The target was a DUF4364 domain-containing protein from Bacillota, possibly a single domain of it, and the starting design was a 64-residue helical minibinder. All structures and binding outcomes below were computed, and none was measured.

Target sequence: MTGNDYELSLNKLMILFLIEKAGLPLSNTQLSDFLLVSDYTDYFSLQTYIGQMMDARLLKSSKISSHTIYDITDAGCETLEYFKNHIPESIKDDMIIYLKNNKYDIKSKFDVVADYIPEKNGDFYVNCIAKEDNKNLIEINLRVTEKEEALKICDAWESKSHEIYKQLLYSLLQ

Starting design: MSKSKSEEEKRARVLARGVLALLPEENYDVEEVVKLAQEALPNMDKEELRKIVKEVIAEAKKKQ

Modelled complex:
């Protein structure tokens, strides 16, 4: 077997994998913490890889105050899905362990609020808000017929709001 | 969601851009990009895929 001259960049695939599995946008510091500490790349190369993937619309960025965060796009997810088997399984396992150990170290300016109001007809009106930098990213209002549903929605909003926002945004922009 | 030839072409174009971005260098042989893209789209006609890859590479070079 002759070696392929074309190997997809492991570092680029790892960046996509980290962000996709995190389920949240990651900051430059969070990407750096894994990739530099594990000696896969240096800081300047990492910035080059991120820029190239943003130019190709595999990644997108947002600013929260003075911080840049990166998220994977639908195109990035599709590309990763086809090529994630090019990442050695041991490296995927290490990334998953890293994310589990550090998932909540992300400093986020996302404020999430959910509450409900009982109505006289017996229904419950649930208001869910997610903010970035004091600006509403998404506000939804849900009418449910059971208090238990309202409570579950309020609890779930705290952990799921970011993914719901991403899914809605991608769906509407398609 | 209906699948059409136009939708298949759009997916192939997105994937070709993804492959190009994931390669470690900018000077790419069309056939090498086609090989990687075909891995992901094994049922797509290779000549149609080659045409799309050529267009994507040309777009990338123009932006450089």
């Amino acid at each position: 077997m002759t070696g392929n001259d074309y190997e997809l960049s492991l570092n680029k695939l790892m960046i996509l994998f980290l962000i996709e599995k995190a389920g949240l946008p990651l900051s430059n510091t969070q990407l750096s913490d894994f990739l530099l500490v594990s000696d896969y790349t240096d800081y300047f190369s990492l910035q080059t890889y991120i820029g190239q993937m943003m130019d190709a619309r595999l990644l997108k960025s947002s600013k929260i105050s003075s911080h840049t965060i990166y998220d994977i796009t639908d195109a990035g997810c599709e590309t990763l899905e086809y090529f994630k088997n090019h990442i050695p399984e041991s490296i995927k396992d290490d990334m998953i362990i890293y994310l589990k150990n550090n998932k909540y170290d992300i400093k986020s300016k996302f404020d999430v609020v959910a509450d409900y109001i009982p109505e006289k007809n017996g229904d419950f009106y649930v208001n869910c808000i997610a903010k970035e930098d004091n600006k509403n990213l998404i506000e939804i209002n849900l009418r449910v017929t059971e208090k238990e549903e309202a409570l579950k929605i309020c609890d779930a909003w705290e952990s799921k709001s970011h993914e719901i926002y991403k899914q809605l945004l991608y769906s509407l922009l398609q | 969601m209906s699948k059409s030839k136009s939708e298949e072409e759009k997916r192939a174009r997105v994937l070709a851009r993804g492959v190009l971005a994931l390669l470690p260098e900018e000077n790419y042989d069309v056939e090498e990009v086609v090989k990687l893209a075909q891995e992901a789209l094994p049922n797509m006609d290779k000549e149609e895929l080659r045409k799309i890859v050529k267009e994507v590479i040309a777009e990338a070079k123009k932006k450089q």

The binder engaged the target mainly through its first two helices. In helix 1, L22 sat among target L8, K12, L13, L58 and T79 and formed a backbone-to-backbone hydrogen bond with target S9. The backbones of binder A21 and L23 hydrogen-bonded to target K12. Binder V14 met target A75, L15 lay against target Y82 and F83, and V19 also touched that F83. In helix 2, binder E32, L36 and A40 rested on target Y6, L8 and Y82, respectively, while E39 hydrogen-bonded to target H86. All mutations were made in the binder, each time on the best design so far.

## Mutant 1

Together, R11→Y, L22→V, L36→I and A40→V likely disfavored complex formation strongly and were not kept. No reliable binding mode emerged, so the new contacts were unknown. Shortening the well-enclosed binder L22 to a β-branched valine may have left a gap beside target L13 and T79, but the other mutations could also have contributed.

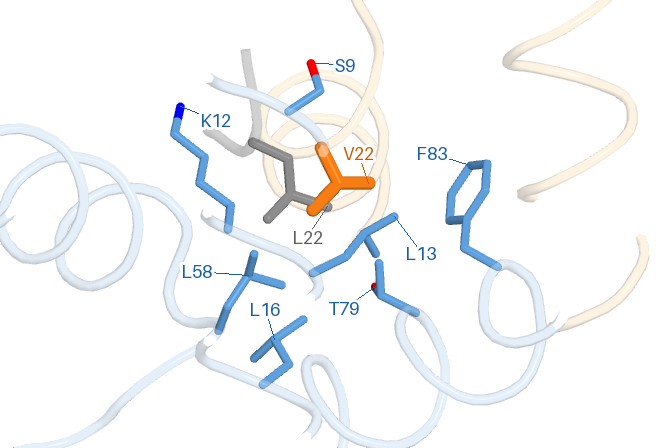
L22→V near target S9, K12, L13, L58 and T79, with the old side chain gray, the new one orange and target residues blue. Here and below, any dashes link polar atoms that lie close in one sampled model; the text follows the consensus of the predictions, so the two can differ.

## Mutant 2

With G18→A, K35→R, A40→L and L41→F, predicted affinity decreased sharply relative to the best design so far, which was retained. The complex could not be modelled with confidence. Binder A40 had rested on target Y82 and L41 had grazed it, so enlarging both may have crowded that ring.

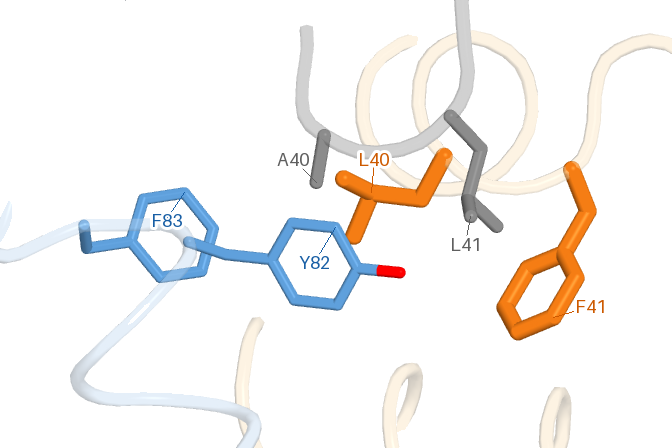
A40→L and L41→F beside target Y82 and F83.

## Mutant 3

For the mutant carrying R11→A, L15→F, D29→N and A40→G, predicted affinity fell, and the set was discarded. Its placement on the target was uncertain. Binder R11 and D29 had been marginal contacts, whereas L15 and A40 both met target Y82. Phenylalanine might have been too bulky there, and glycine both removed a contacting methyl group and tends to weaken helices.

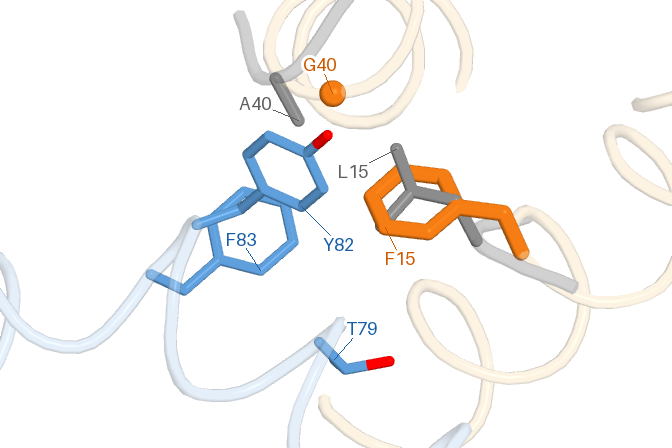
L15→F and A40→G with target T79, Y82 and F83.

## Mutant 4

E32→W roughly maintained predicted affinity and was not adopted. The tryptophan in helix 2 lay against target Y6, as the glutamate had, and binder P24 gained contact with target L8. Extra aromatic surface beside this target loop apparently offered little.

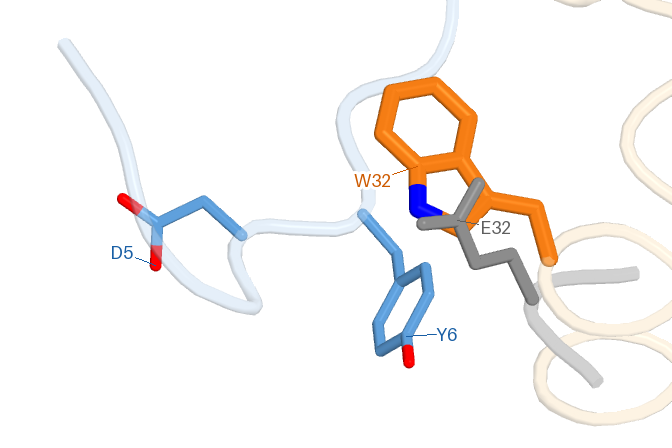
E32→W next to target D5 and Y6.

## Mutant 5

L36→W likely favored complex formation, and this mutant became the best design so far. The leucine had reached only target L8, whereas the tryptophan spanned target E7, L8, F83 and H86. A broad ring appeared well suited to bridging the target's loop and the aromatic side chains of its nearby helix.

Binder E25 also gained a hydrogen bond to target Q52, and A40 reached target F83. Binder L22 lost contact with target L58, and L23 lost its backbone hydrogen bond to target K12.

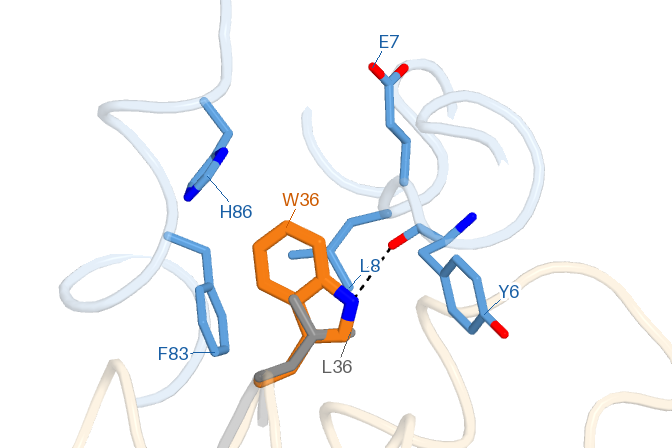
L36→W among target Y6, E7, L8, F83 and H86.

## Mutant 6

The combination of L15→F, A21→S and D29→E greatly decreased predicted affinity and was dropped. No dependable complex was obtained. Serine could in principle have preserved the backbone hydrogen bond from binder position 21 to target K12, although it is more polar and less helix-favoring than alanine. L15→F had also appeared in mutant 3, raising suspicion without isolating a cause.

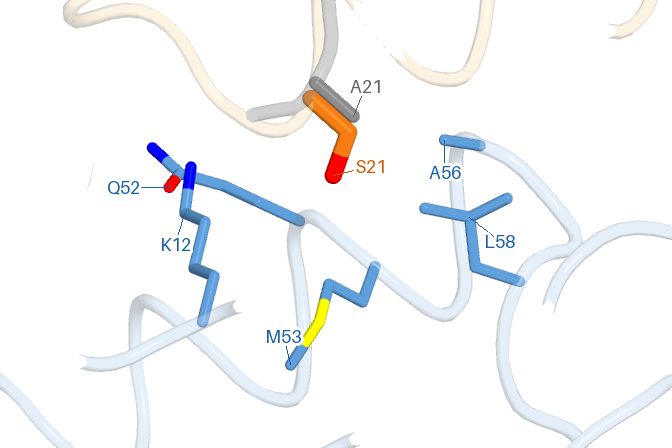
A21→S near target K12, Q52, A56 and L58.

## Mutant 7

For the E25→P mutant, predicted affinity stayed about level, so the best design so far was unchanged. Proline in this binder loop gave up the hydrogen bond to target Q52 and only brushed that residue, while binder W36 lost contact with target E7. The hydrogen bond thus seemed dispensable, as exposed polar contacts competing with water often are.

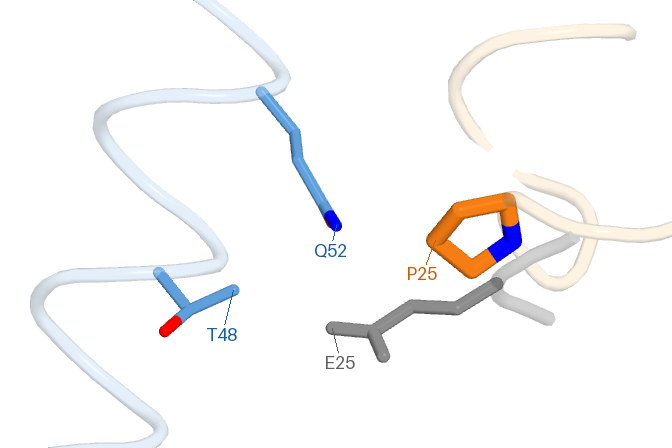
E25→P beside target T48 and Q52.

## Mutant 8

A21→D, E32→I, W36→S and A40→M together worsened predicted affinity severely and were not carried forward. The binder had no well-defined position on the target. Serine removed the ring that had bridged target L8, F83 and H86, a plausible cause. Aspartate also introduced charge at binder position 21, and methionine added bulk beside target Y82 and F83.

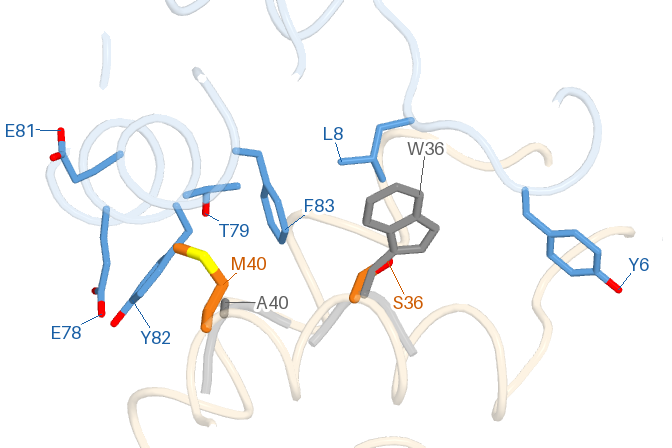
W36→S and A40→M, superimposed on the earlier design's pose, with target L8, Y82 and F83.

## Mutant 9

G18→A, E39→A and A40→V likely left complex formation largely unaffected and were not kept. Binder A18 settled against target L58 and T79, which glycine had only skimmed, and V40 preserved contact with target Y82 and F83. Removing E39 cost the hydrogen bond to target H86.

Elsewhere, binder L22 exchanged target T79 for F83, E32 hydrogen-bonded to the backbone of target Y6, and V14 and W36 lost target A75 and E7, respectively. Gains and losses may have cancelled. G18→A and A40→V were evidently tolerable here, despite their presence in mutants 2 and 1.

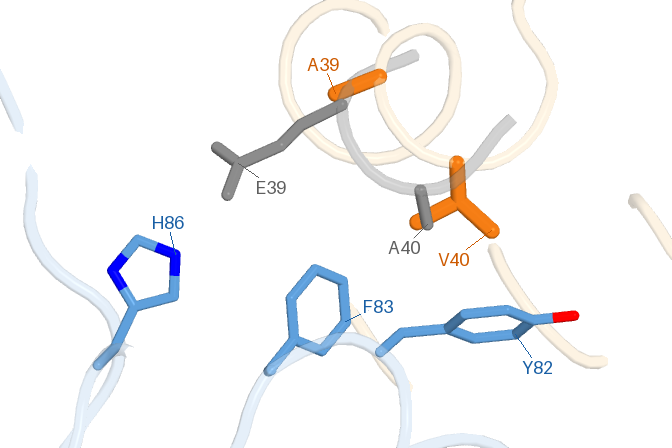
A40→V and E39→A facing target Y82, F83 and H86.

## Mutant 10

With L15→A, N27→M, W36→F and A60→Q, predicted affinity increased, making this the best design so far. Binder F36 retained target L8, F83 and H86, though not E7. The smaller A15 kept target Y82 but released F83. M27 reached from a binder loop to target Y6, and Q60 made no persistent contact.

In helix 1, V14 moved from target A75 to E78, A21 gained target L58, L22 gained target F83, and R11 lost a salt bridge to target E78. Smaller side chains may have let the helix seat more snugly, but no single mutation could be credited.

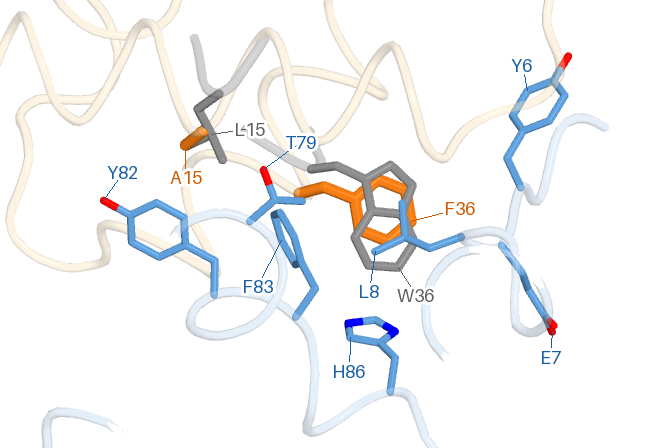
W36→F and L15→A with target L8, Y82, F83 and H86.

## Mutant 11

For the F36→I mutant, predicted affinity fell, and phenylalanine was retained. Isoleucine still touched target L8 and F83 but did not reach H86. Binder E39 also lost its side-chain packing with target H86 and a hydrogen bond to target N85. Hydrophobicity alone therefore seemed insufficient at binder position 36, where the reach and flat face of a ring probably mattered.

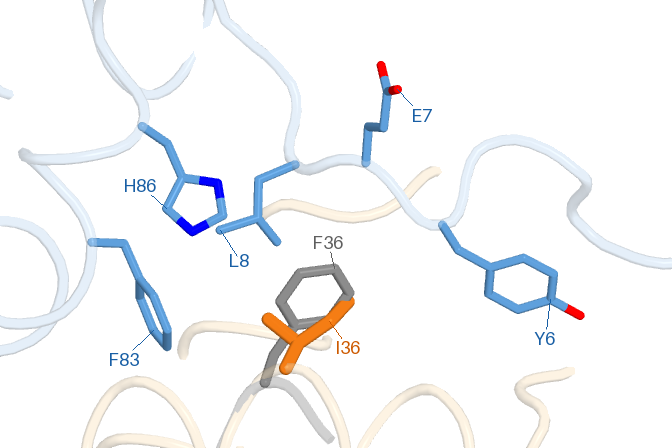
F36→I among target L8, F83 and H86.

## Mutant 12

V19→A, E25→P and K63→R improved predicted affinity, and all three were carried forward. Binder A19 maintained contact with target F83 using less bulk. P25 gave up the hydrogen bond to target Q52, R63 remained near the like-charged target R57, and binder E39 lost its hydrogen bond to target N85.

These contacts did not explain the gain. Since E25→P alone had been neutral in an earlier background, a closer fit at binder position 19 was a plausible but untested explanation.

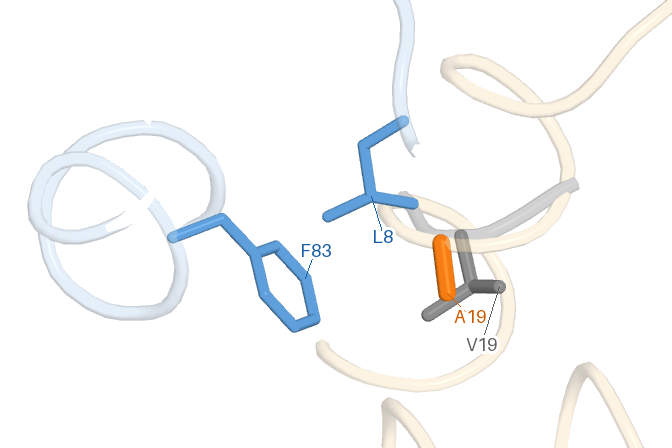
V19→A beside target L8 and F83.

## Mutant 13

A21→R, L22→V, L23→E and L41→E likely disfavored complex formation strongly and were discarded. No credible docking arrangement was found. Charges replaced binder side chains that had lain against target L58, L8 and Y82, and the arginine may also have been repelled by target K12. As in mutant 1, the central leucine was shortened alongside other changes.

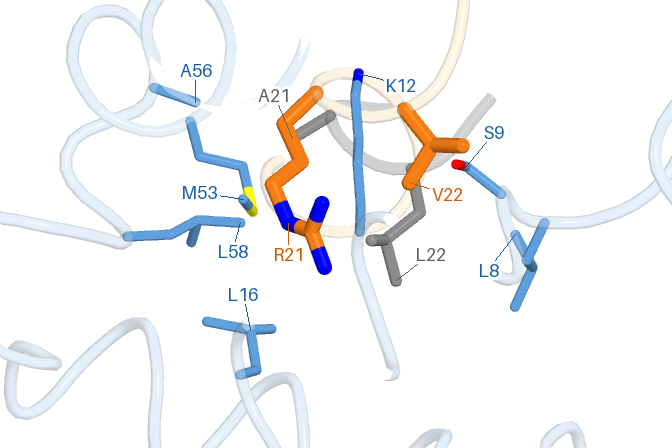
L22→V and A21→R, overlaid on the earlier design's pose, with target L8, S9, K12 and L58.

## Mutant 14

With A19→M, L23→R, P25→S and E32→D, predicted affinity decreased steeply, leaving the best design so far in place. The modelled complex was unreliable. Methionine may have overfilled the space beside target F83, and arginine put a charge where binder L23 had covered target L8. The other two mutations affected only glancing contacts.

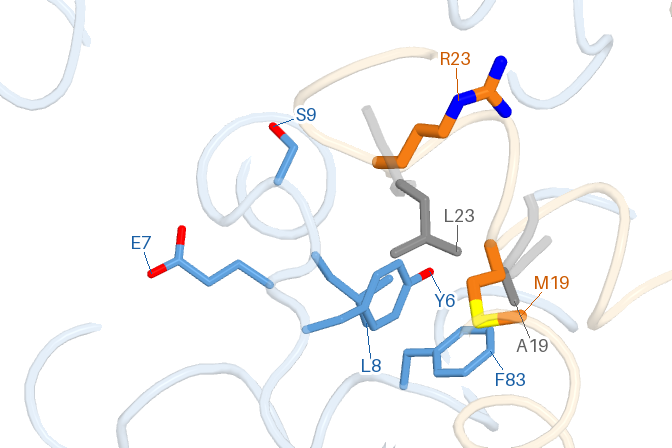
L23→R and A19→M near target L8, S9 and F83.

## Mutant 15

For K10→A, A21→G and M27→Q together, predicted affinity fell, and none was adopted. Binder G21 kept the backbone hydrogen bond to target K12 but lost contact with target L58. Binder position 10 stayed clear of the target, while Q27 touched target Y6, which M27 had no longer steadily contacted. Loss of the methyl group at position 21, along with glycine's weaker helix preference, was the most plausible cause.

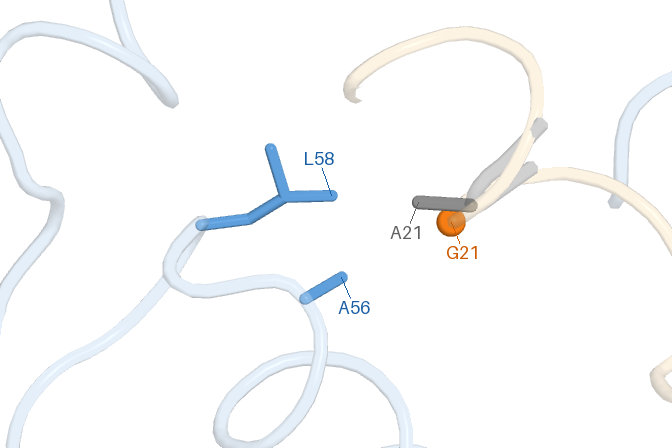
A21→G opposite target A56 and L58.

## Mutant 16

A15→L, P25→E, F36→L and R63→K greatly worsened predicted affinity and were not kept. All four restored starting residues. Binder L36 touched only target F83, losing L8 and H86. L15 still met target Y82, E25 made no lasting contact, and K63 grazed target D55.

Binder V14 regained target A75, while A21 lost target L58 and A40 lost target F83. Removal of the ring probably contributed, and the larger L15 may have displaced helix 1.

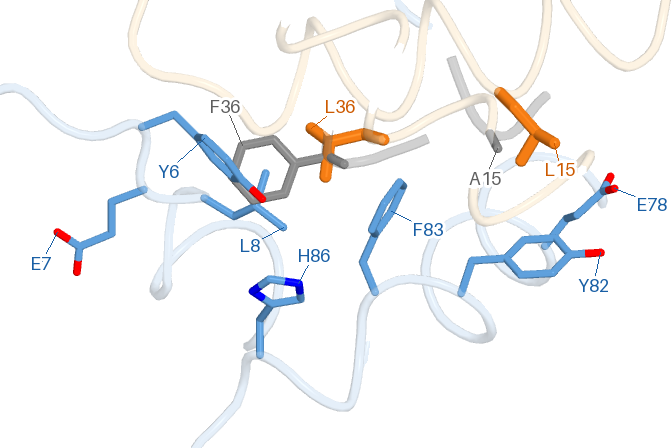
F36→L and A15→L with target L8, Y82, F83 and H86.

## Mutant 17

F36→V likely disfavored complex formation strongly, so phenylalanine again remained. Valine contacted target Y6, L8 and F83 but, like isoleucine, missed H86. Binder L23 gained target Y6, while A19 lost target F83 and A21 lost target L58. This single mutation in helix 2 thus altered contacts in helix 1, suggesting that the ring helped position the whole binder.

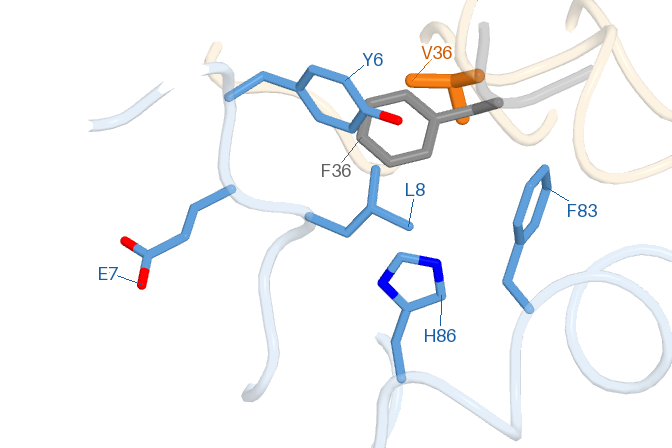
F36→V among target Y6, L8, F83 and H86.

## Mutant 18

With R11→F, A15→R, L22→F and E39→S, predicted affinity decreased sharply, and the set was not adopted. No binding geometry could be assigned with confidence. Phenylalanine may have been too large for the site occupied by binder L22. Arginine also placed a long, charged side chain beside target Y82, and serine was probably too short to reach target H86.

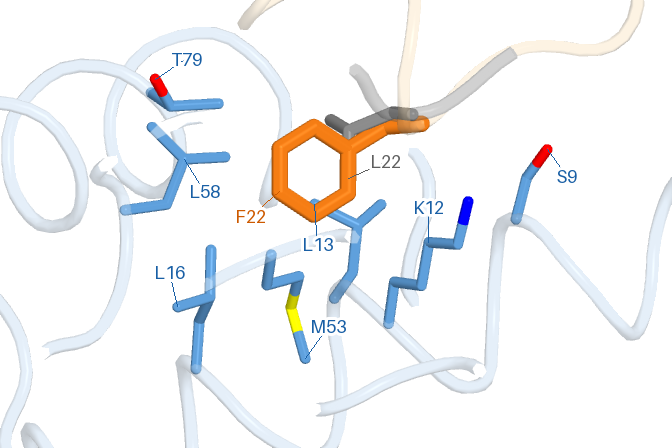
L22→F amid target S9, K12, L13, L58 and T79.

## Resulting design

The best design overall was mutant 12, which differed from the start by L15→A, V19→A, E25→P, N27→M, L36→F, A60→Q and K63→R. It was predicted to bind far better than the starting design, with a confidently modelled interface.

Final design: MSKSKSEEEKRARVAARGALALLPPEMYDVEEVVKFAQEALPNMDKEELRKIVKEVIAEQKKRQ

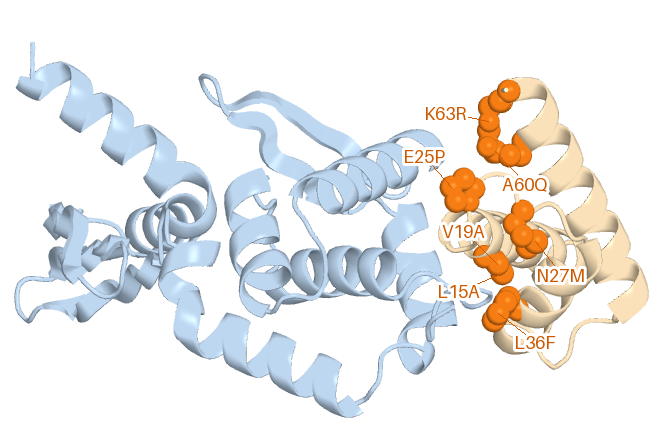
The whole final complex, with the target pale blue, the binder pale orange and side chains that differ from the start as orange spheres.

The predictions most clearly favored an aromatic ring, phenylalanine or tryptophan, at binder position 36, bridging target L8, F83 and H86. Aliphatic residues there fell short of target H86 and fared worse. The other main anchor was binder L22, enclosed by target L8, K12, L13, T79 and F83 and backbone-bonded to target S9. Every mutant that replaced it fared much worse, although it was never changed alone.

Around these anchors, evidence from combined mutations favored small nonpolar side chains: alanine at binder positions 15 and 19 against target Y82 and F83, alanine or valine at 40 against the same rings, and alanine at 21 beside target L58, with its backbone bonded to target K12. Binder V14, L23 and L41 completed the nonpolar surface. Mutants that placed bulk at the small positions, glycine at 21 or 40, or charge at 15, 21, 23 or 41 were all disfavored. By contrast, the hydrogen bonds from binder E25 and E39 appeared expendable, and a larger side chain at position 32 brought no predicted benefit.